# Swapping residues in a nanobody against a Dialister Rid family hydrolase

The target is a Rid family hydrolase from Dialister: MSEIQFKNGNGRFSEAVIHSGIIYTSGIVGDTPGADASLQTKEILAHFDRILAENHSDRKHILDLTVIIPDIRKNVNVVGDIINAWVNQDALPARFTYQGLLVSPLWNVEISMRAAQKS

The starting nanobody, numbered sequentially rather than by an antibody scheme: QVQLVESGGGLVQAGGSLRLACIASGRTSSVDFMAWFRQAPGKEREFVAAIRLSDDSTYYGESVKGRFTISRDNAKNTVYLQMNRLKPEDTAVYFCAALKLLNKGPSFREVEAFWGQGTQVTVSS

In silico complex, binder last:
């Protein structure tokens, strides 16, 4: 029976949960509230690089990305372009992008990820 | 818990400059960013600039980058917005904000925001 690992919890939920070799992240926002979607996307992807490295994974093992953009018509192209430049071109993850309100109006993008650990 | 008072707004011709100031008082020790936003009539509030108080890193909205500069004076609890080469599309009410991040880490990161009353900037063509 595979063990469930709970990573970097804040008392309410985990930053990531690992089960059966799969990493499930929480929704991740940026570091600079109010900044445009371009900067916030780069900040999120830096957090994903850290989470992947901490958990025996990399950009080649991403299974899917879920992208939430409060103003999708304004920001989908810039967010998409930054993600497209960041992902491994030989291992493109599944992606689901939609519009939704986030916990604060000062966040312009939130992304969650599932990734496989390296064997 | 944080009070913000803006000043420096007014009427200016295109190509001109203005300097906005925001004086913070109250419980300012837990504030993570000071920022400027603006809102033109009939439009949503737009991010202008921010300064991170821990290291003075600065961030700018794309429409003002290269023309506006955010800075601060720690001794006076004051944040400034220097606005150069002003355009009619910069016309808006400018709001100072103090932003407190309520969570460690980037997951479900709540932000408590304290807003000033706003100062009108009008740029005539």
């Amino acid at each position: 029976m595979s063990e469930i690992q709970f990573k970097n919890g804040n008392g309410r939920f985990s930053e990531a949960v690992i089960h059966s070799g799969i990493i499930y992240t929480s929704g991740i926002v940026g570091d600079t509230p109010g900044a445009d979607a371009s900067l916030q996307t780069k900040e999120i992807l830096a957090h994903f690089d850290r989470i992947l490295a901490e958990n025996h994974s990399d950009r080649k093992h991403i299974l899917d990305l879920t992208v939430i953009i409060p103003d999708i018509r304004k920001n989908v192209n810039v967010v998409g372009d930054i993600i497209n430049a960041w992902v491994n071109q030989d291992a493109l993850p599944a992606r689901f992008t939609y519009q939704g309100l986030l916990v604060s109006p000062l966040w312009n993008v939130e992304i969650s990820m599932r990734a496989a650990q390296k064997s | 818990q944080v009070q913000l008072v803006e000043s420096g707004g007014g009427l200016v011709q295109a190509g001109g400059s203005l300097r906005l100031a925001c004086i913070a008082s109250g419980r300012t020790s837990s504030v993570d960013f000071m920022a400027w936003f603006r809102q033109a009539p009939g439009k949503e509030r737009e991010f202008v600039a921010a300064i991170r108080l821990s290291d003075d890193s600065t961030y700018y909205g794309e429409s003002v980058k290269g023309r506006f500069t955010i800075s601060r004076d720690n001794a006076k609890n004051t944040v400034y917005l220097q606005m150069n080469r002003l355009k009619p599309e910069d016309t808006a009410v400018y709001f100072c904000a103090a932003l407190k991040l309520l969570n460690k880490g980037p997951s479900f990161r709540e932000v408590e925001a304290f807003w000033g009353q706003g100062t009108q900037v009008t740029v005539s063509s």

All structures and binding outcomes here are computer predictions, not measurements.

## N103D/S107A

Q: What happens when the binder's CDR3 takes an aspartate at 103 and an alanine at 107?

A: The variant is predicted to bind better and becomes the current lead. N103 only grazes target N10, whereas D103 hydrogen-bonds to it and forms a salt bridge with target R12. A107 rests against target F13 as the serine does, and binder F108 gains a backbone hydrogen bond with target G27. The charge pairing plausibly helps, but neither swap is tested alone.

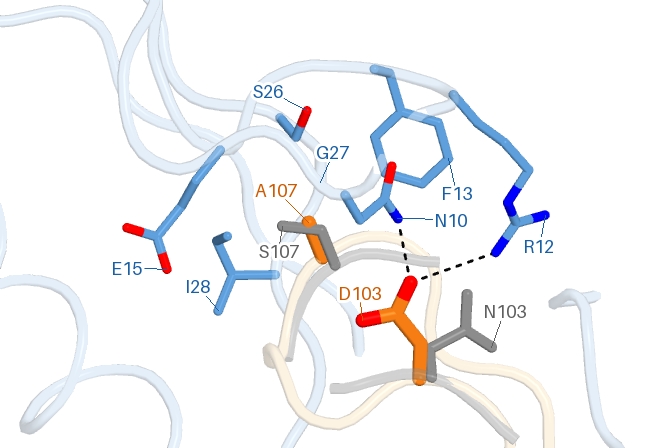
N103D/S107A near target N10, R12 and F13, with old side chains in gray, new ones in orange and target residues in blue. Only one of the repeated predictions is pictured each time, with dashes for its possible hydrogen bonds; the discussion ignores those that don't recur across predictions.

## P106I

Q: How does isoleucine fare in place of this CDR3 proline?

A: It is predicted to impair binding, so P106 stays. Both residues lie against target I28 and H47 and pair backbones with target V29, and isoleucine also reaches target E15. However, the backbone bond between binder F108 and target G27 disappears. Proline's ring restricts the backbone, which may hold the loop in a useful shape.

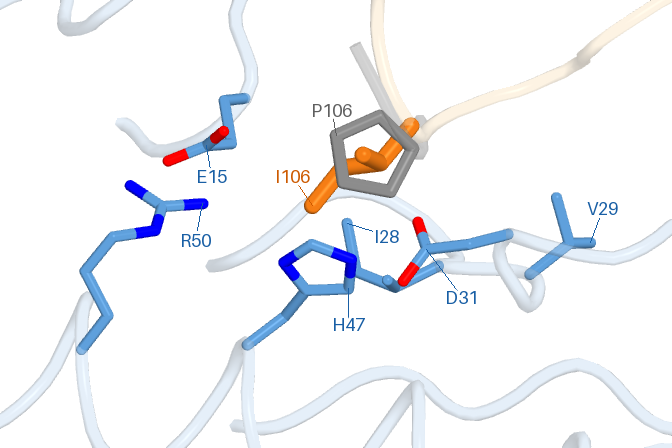
P106I with target E15, I28, V29 and H47.

## R109Q

Q: What follows when a CDR3 arginine becomes a neutral glutamine?

A: The variant is predicted to bind worse, and R109 remains. Arginine forms a salt bridge with target D31 and a hydrogen bond to the backbone of target G30. Glutamine loses both, although it keeps the contacts with target W107. Arginine's length and positive charge appear to suit this acidic spot on the target loop.

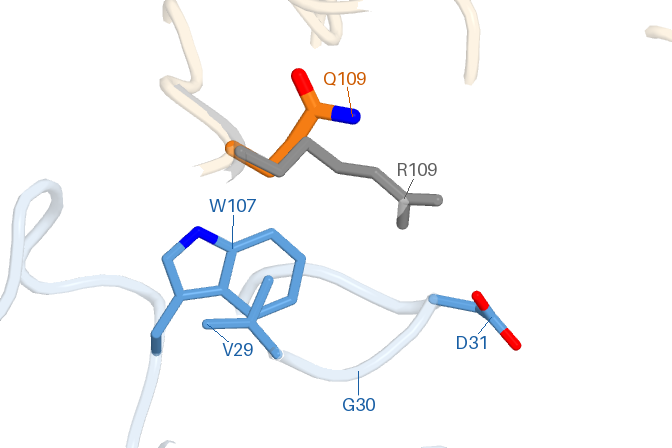
R109Q with target V29, G30, D31 and W107.

## F33W/F108W

Q: Suppose phenylalanines in CDR1 and CDR3 both become tryptophan?

A: The pair is predicted to impair binding severely and is dropped. W33 still touches target T32 and P33 and adds a hydrogen bond to the backbone of target D31. W108 keeps the contacts with target F13, V103 and G27. The contacts do not explain the loss. The larger rings may fit poorly, but neither swap can be singled out.

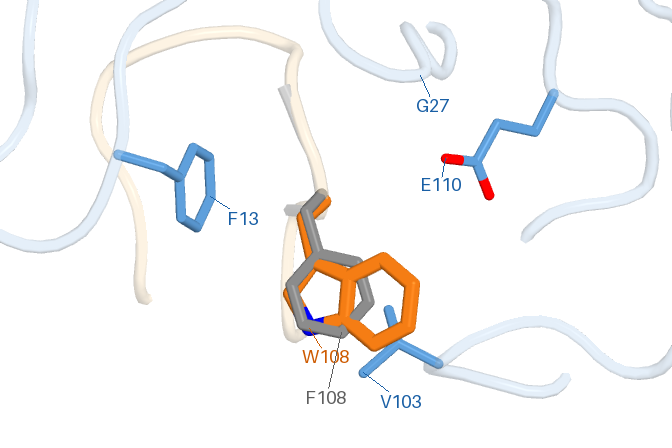
F108W with target F13, G27 and V103.

## F108P

Q: What does a proline do at CDR3 position 108?

A: This variant is predicted to bind worse, so the current lead keeps F108. Phenylalanine sits against target F13 and V103 and pairs backbones with target G27, while proline merely brushes target V29. Binder P106 also loses its hold on target I28, V29 and H47. Proline has no backbone NH to donate and probably distorts this stretch, a cost that a new salt bridge between binder E110 and target R12 does not offset.

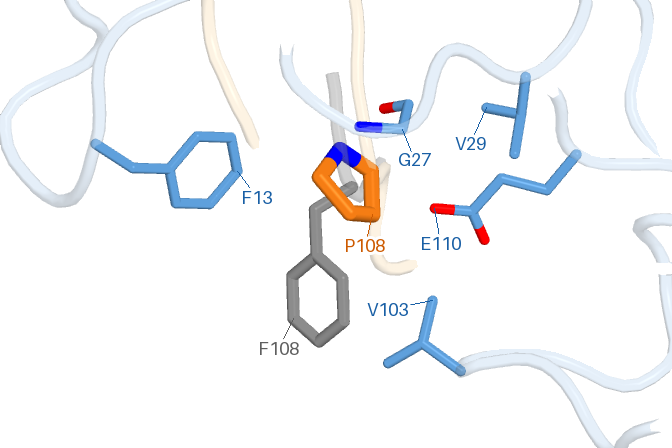
F108P with target F13, G27, V29 and V103.

## V111N

Q: How does a polar asparagine compare with valine at CDR3 position 111?

A: It is predicted to bind far worse, and V111 stays. Valine nestles among target P33, S104, L106 and W107. Asparagine trades that packing for a hydrogen bond to S104, and binder A107 loses touch with target F13. This largely nonpolar patch seems to need a nonpolar partner.

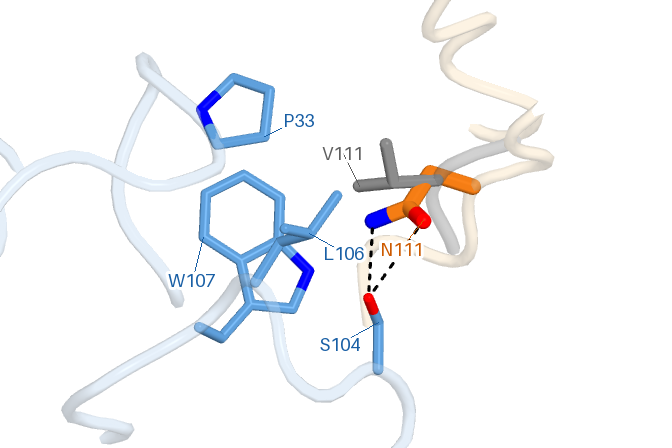
V111N with target P33, S104, L106 and W107.

## Y59V

Q: What comes of shrinking a CDR2 tyrosine to valine?

A: The swap is predicted to improve binding and joins the current lead. Valine contacts target T32 and L39 just as tyrosine does, so the aromatic ring seems dispensable. The contacts offer no clear reason for the gain, especially as binder E44 now sits near the similarly charged target D71.

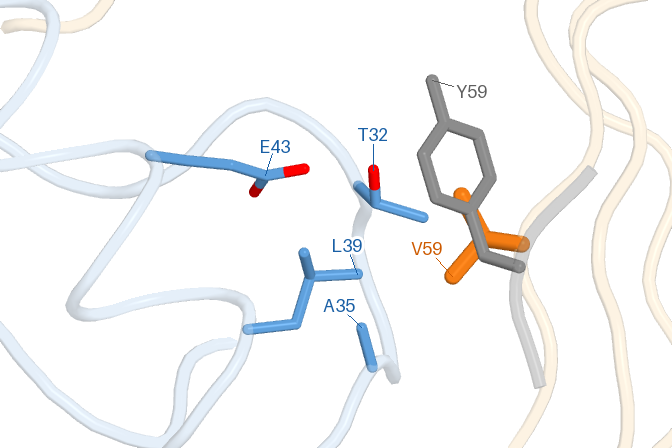
Y59V with target T32, A35, L39 and E43.

## F33L

Q: What if the CDR1 phenylalanine becomes leucine?

A: The variant is predicted to bind better and takes over as the current lead. Leucine stays against target T32 and P33 but gives up contact with target D31, whose backbone now accepts a hydrogen bond from binder R52. The smaller side chain may make room for that arginine. The gain comes despite binder V111 losing contact with target L106.

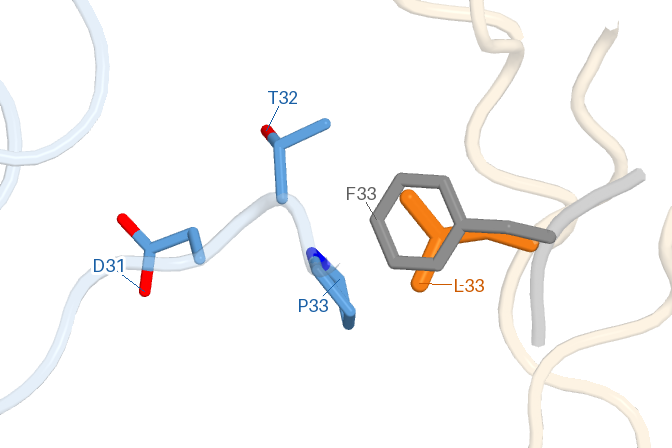
F33L with target D31, T32 and P33.

## R52L/R109S

Q: How does the design respond when arginines in CDR2 and CDR3 become leucine and serine?

A: It is predicted to bind far worse, so both arginines stay. R52 touches target D31 and bonds to its backbone, while L52 finds no lasting partner. S109 keeps the backbone bond to target W107 but loses the D31 salt bridge, the bond to target G30 and the packing against target V29 and W107. Losing the grip around D31 is a likely cause, though each swap's share is unknown.

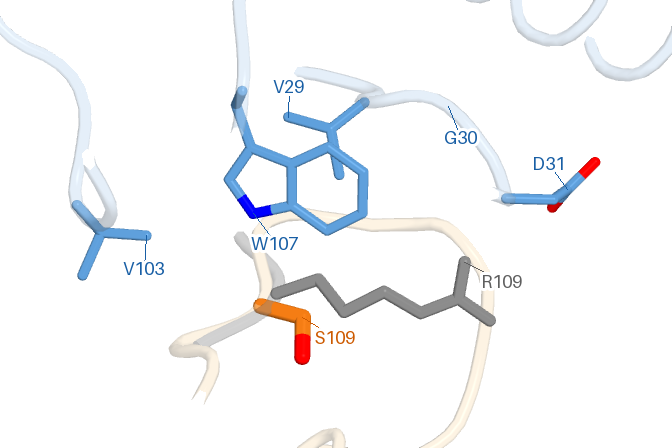
R109S with target V29, G30, D31 and W107.

## F108N

Q: What is the effect of a small, polar asparagine at CDR3 position 108?

A: It is predicted to improve binding and is carried forward. N108 lets go of target V103 but retains the contact with target F13 and the backbone bond with target G27. Next door, binder A107 gains contact with target E15. Taken with the proline result, this suggests that backbone pairing matters more here than an aromatic ring.

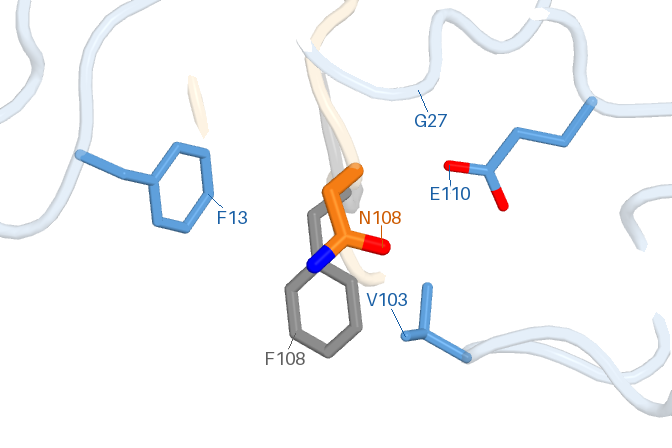
F108N with target F13, G27 and V103.

## P106E

Q: What happens with a negatively charged glutamate at CDR3 position 106?

A: The variant is predicted to bind worse and is set aside. Glutamate preserves proline's contacts and adds a hydrogen bond to target H47 and a salt bridge with target R50. It also lies near the negative target E15, while binder D103 loses its bond to target N10 and binder A107 leaves E15. Repulsion may contribute, but isoleucine is disfavored too, which points to proline's rigidity.

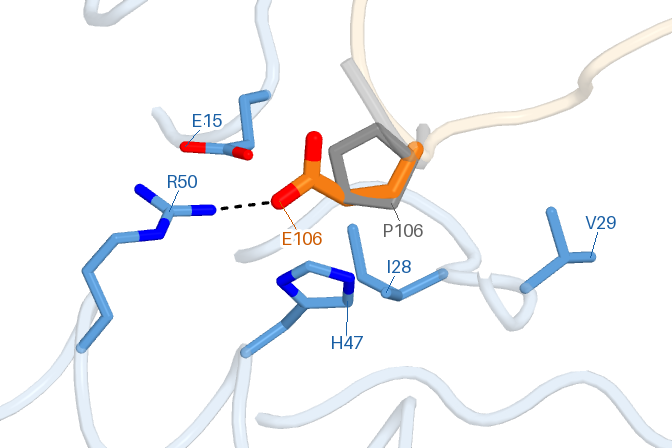
P106E with target E15, I28, H47 and R50.

## E110N

Q: Does it matter if the binder's E110, in CDR3, becomes asparagine?

A: Predicted binding is about the same, and the current lead keeps E110. Either side chain leans on target V103, so the negative charge appears to contribute little here.

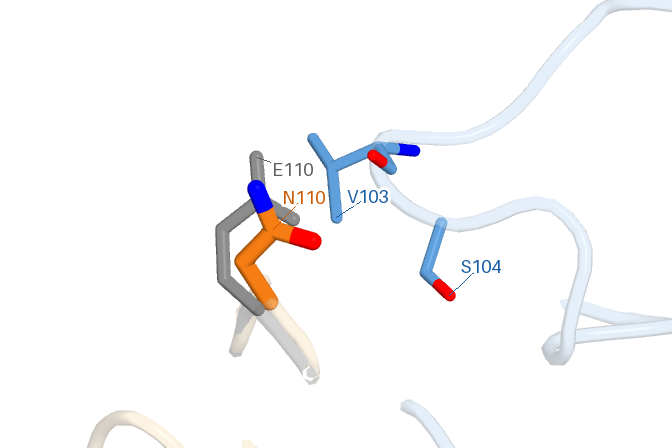
Binder swap E110N with target V103 and S104.

## V59Y

Q: What results from putting tyrosine back at CDR2 position 59?

A: Predicted binding is essentially unchanged, so V59 remains. Both residues meet target T32 and L39, although with tyrosine binder F47 no longer touches T32. Valine's earlier advantage does not reappear, so it may depend on the surrounding sequence.

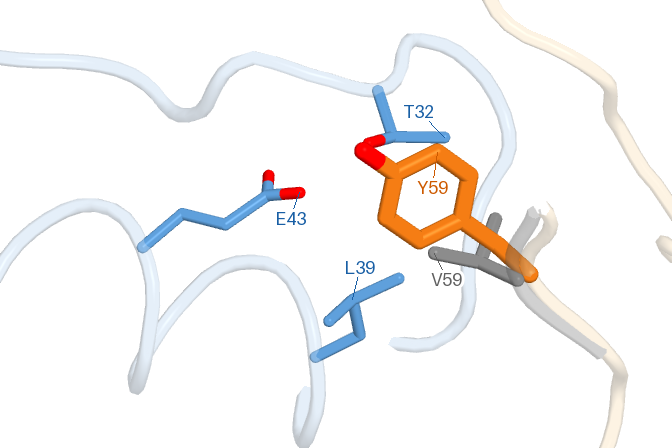
V59Y with target T32, L39 and E43.

## L33T

Q: How does threonine compare with leucine at CDR1 position 33?

A: It is predicted to impair binding, and L33 stays. Leucine rests on target T32, whereas threonine makes no consistent contact. Binder R52 also loses its bond to the backbone of target D31, and binder A107 parts from target E15. A shorter, more polar side chain may support this region less well.

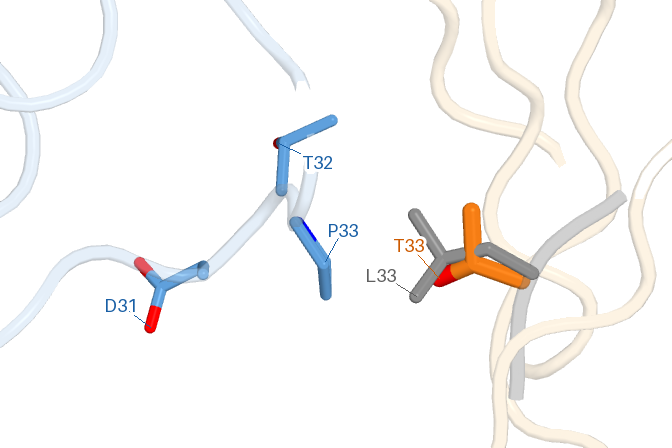
L33T with target D31, T32 and P33.

## L99E

Q: What if the leucine near the start of CDR3 becomes glutamate?

A: The variant is predicted to bind far worse and is discarded. L99 lies against target P33, but with glutamate the complex cannot be modelled reliably, so its contacts are unknown. Placing a charge against the nonpolar proline ring is a plausible cause.

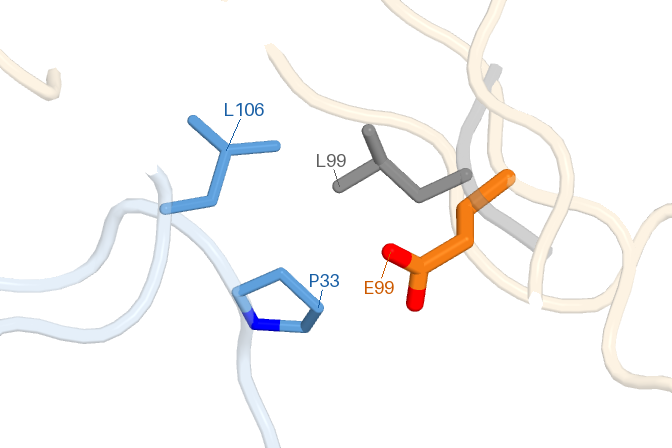
L99E, laid onto the earlier design's pose, with target P33 and L106.

## L33D

Q: What does an aspartate do at CDR1 position 33?

A: It is predicted to impair binding, leaving leucine in place. Aspartate loses the packing against target T32 and only skims target D31 and P33. Other losses include binder R109's bond to target G30 and binder L101's contact with target W107. As with threonine, a short polar group seems a poor fit, and D31 may also repel it.

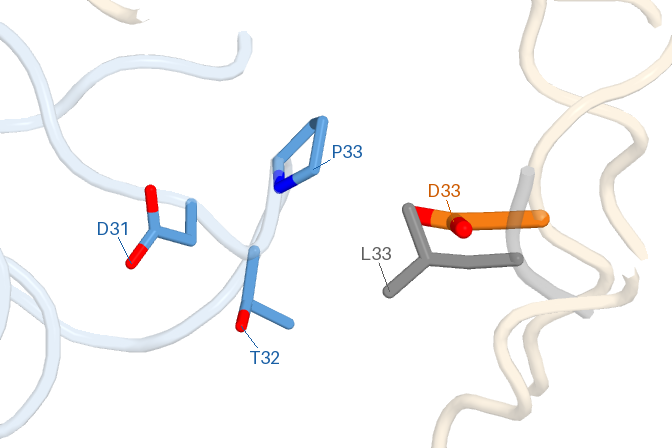
L33D with target D31, T32 and P33.

## L33I

Q: How does leucine's isomer, isoleucine, fare at the same position?

A: It is predicted to bind about as well, and L33 is retained. Isoleucine makes only glancing contact with target D31, T32 and P33, so leucine's firmer contact with T32 seems inessential. A medium-sized nonpolar side chain may be what counts.

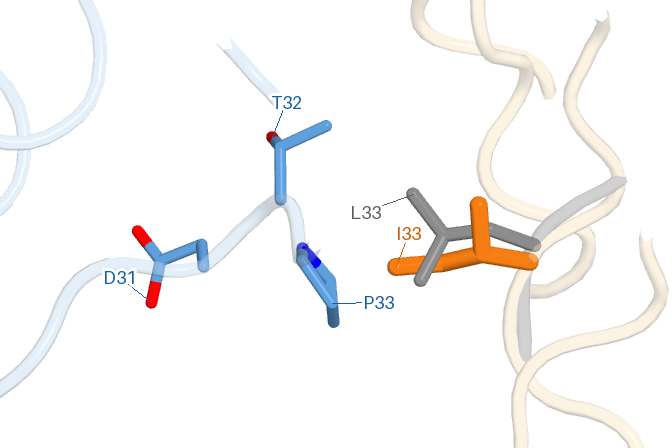
L33I with target D31, T32 and P33.

## What this target wants from a binder

The best design overall carries F33L/Y59V/N103D/S107A/F108N. It is predicted to bind far better than the starting nanobody, and its interface is modelled with confidence.

Final sequence: QVQLVESGGGLVQAGGSLRLACIASGRTSSVDLMAWFRQAPGKEREFVAAIRLSDDSTVYGESVKGRFTISRDNAKNTVYLQMNRLKPEDTAVYFCAALKLLDKGPANREVEAFWGQGTQVTVSS

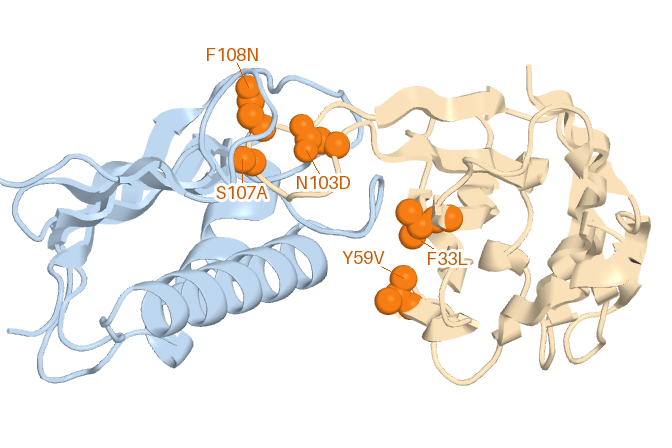
The final complex, with the target in pale blue, the binder in pale orange and side chains that differ from the start as orange spheres.

The predictions favor a binder whose CDR3 follows the target loop from G27 to P33. Binder positions 106 and 108 pair with its backbone, with proline preferred at 106 and asparagine at 108. Binder R109 engages target G30 and D31, supported by R52 from CDR2. Nonpolar L99 and V111 cover target P33, and V111 also meets target W107.

Around this core, the predictions favor leucine or isoleucine at binder position 33, and D103 together with A107 near target N10 and F13. Binder position 59 accepts valine or tyrosine, and 110 accepts glutamate or asparagine.

They disfavor glutamate at binder position 99, asparagine at 111, short polar residues at 33, proline at 108, tryptophans at 33 and 108 together, and replacing P106 or R109. An added hydrogen bond or salt bridge is no guarantee of better predicted binding when it comes at the expense of existing packing or loop shape.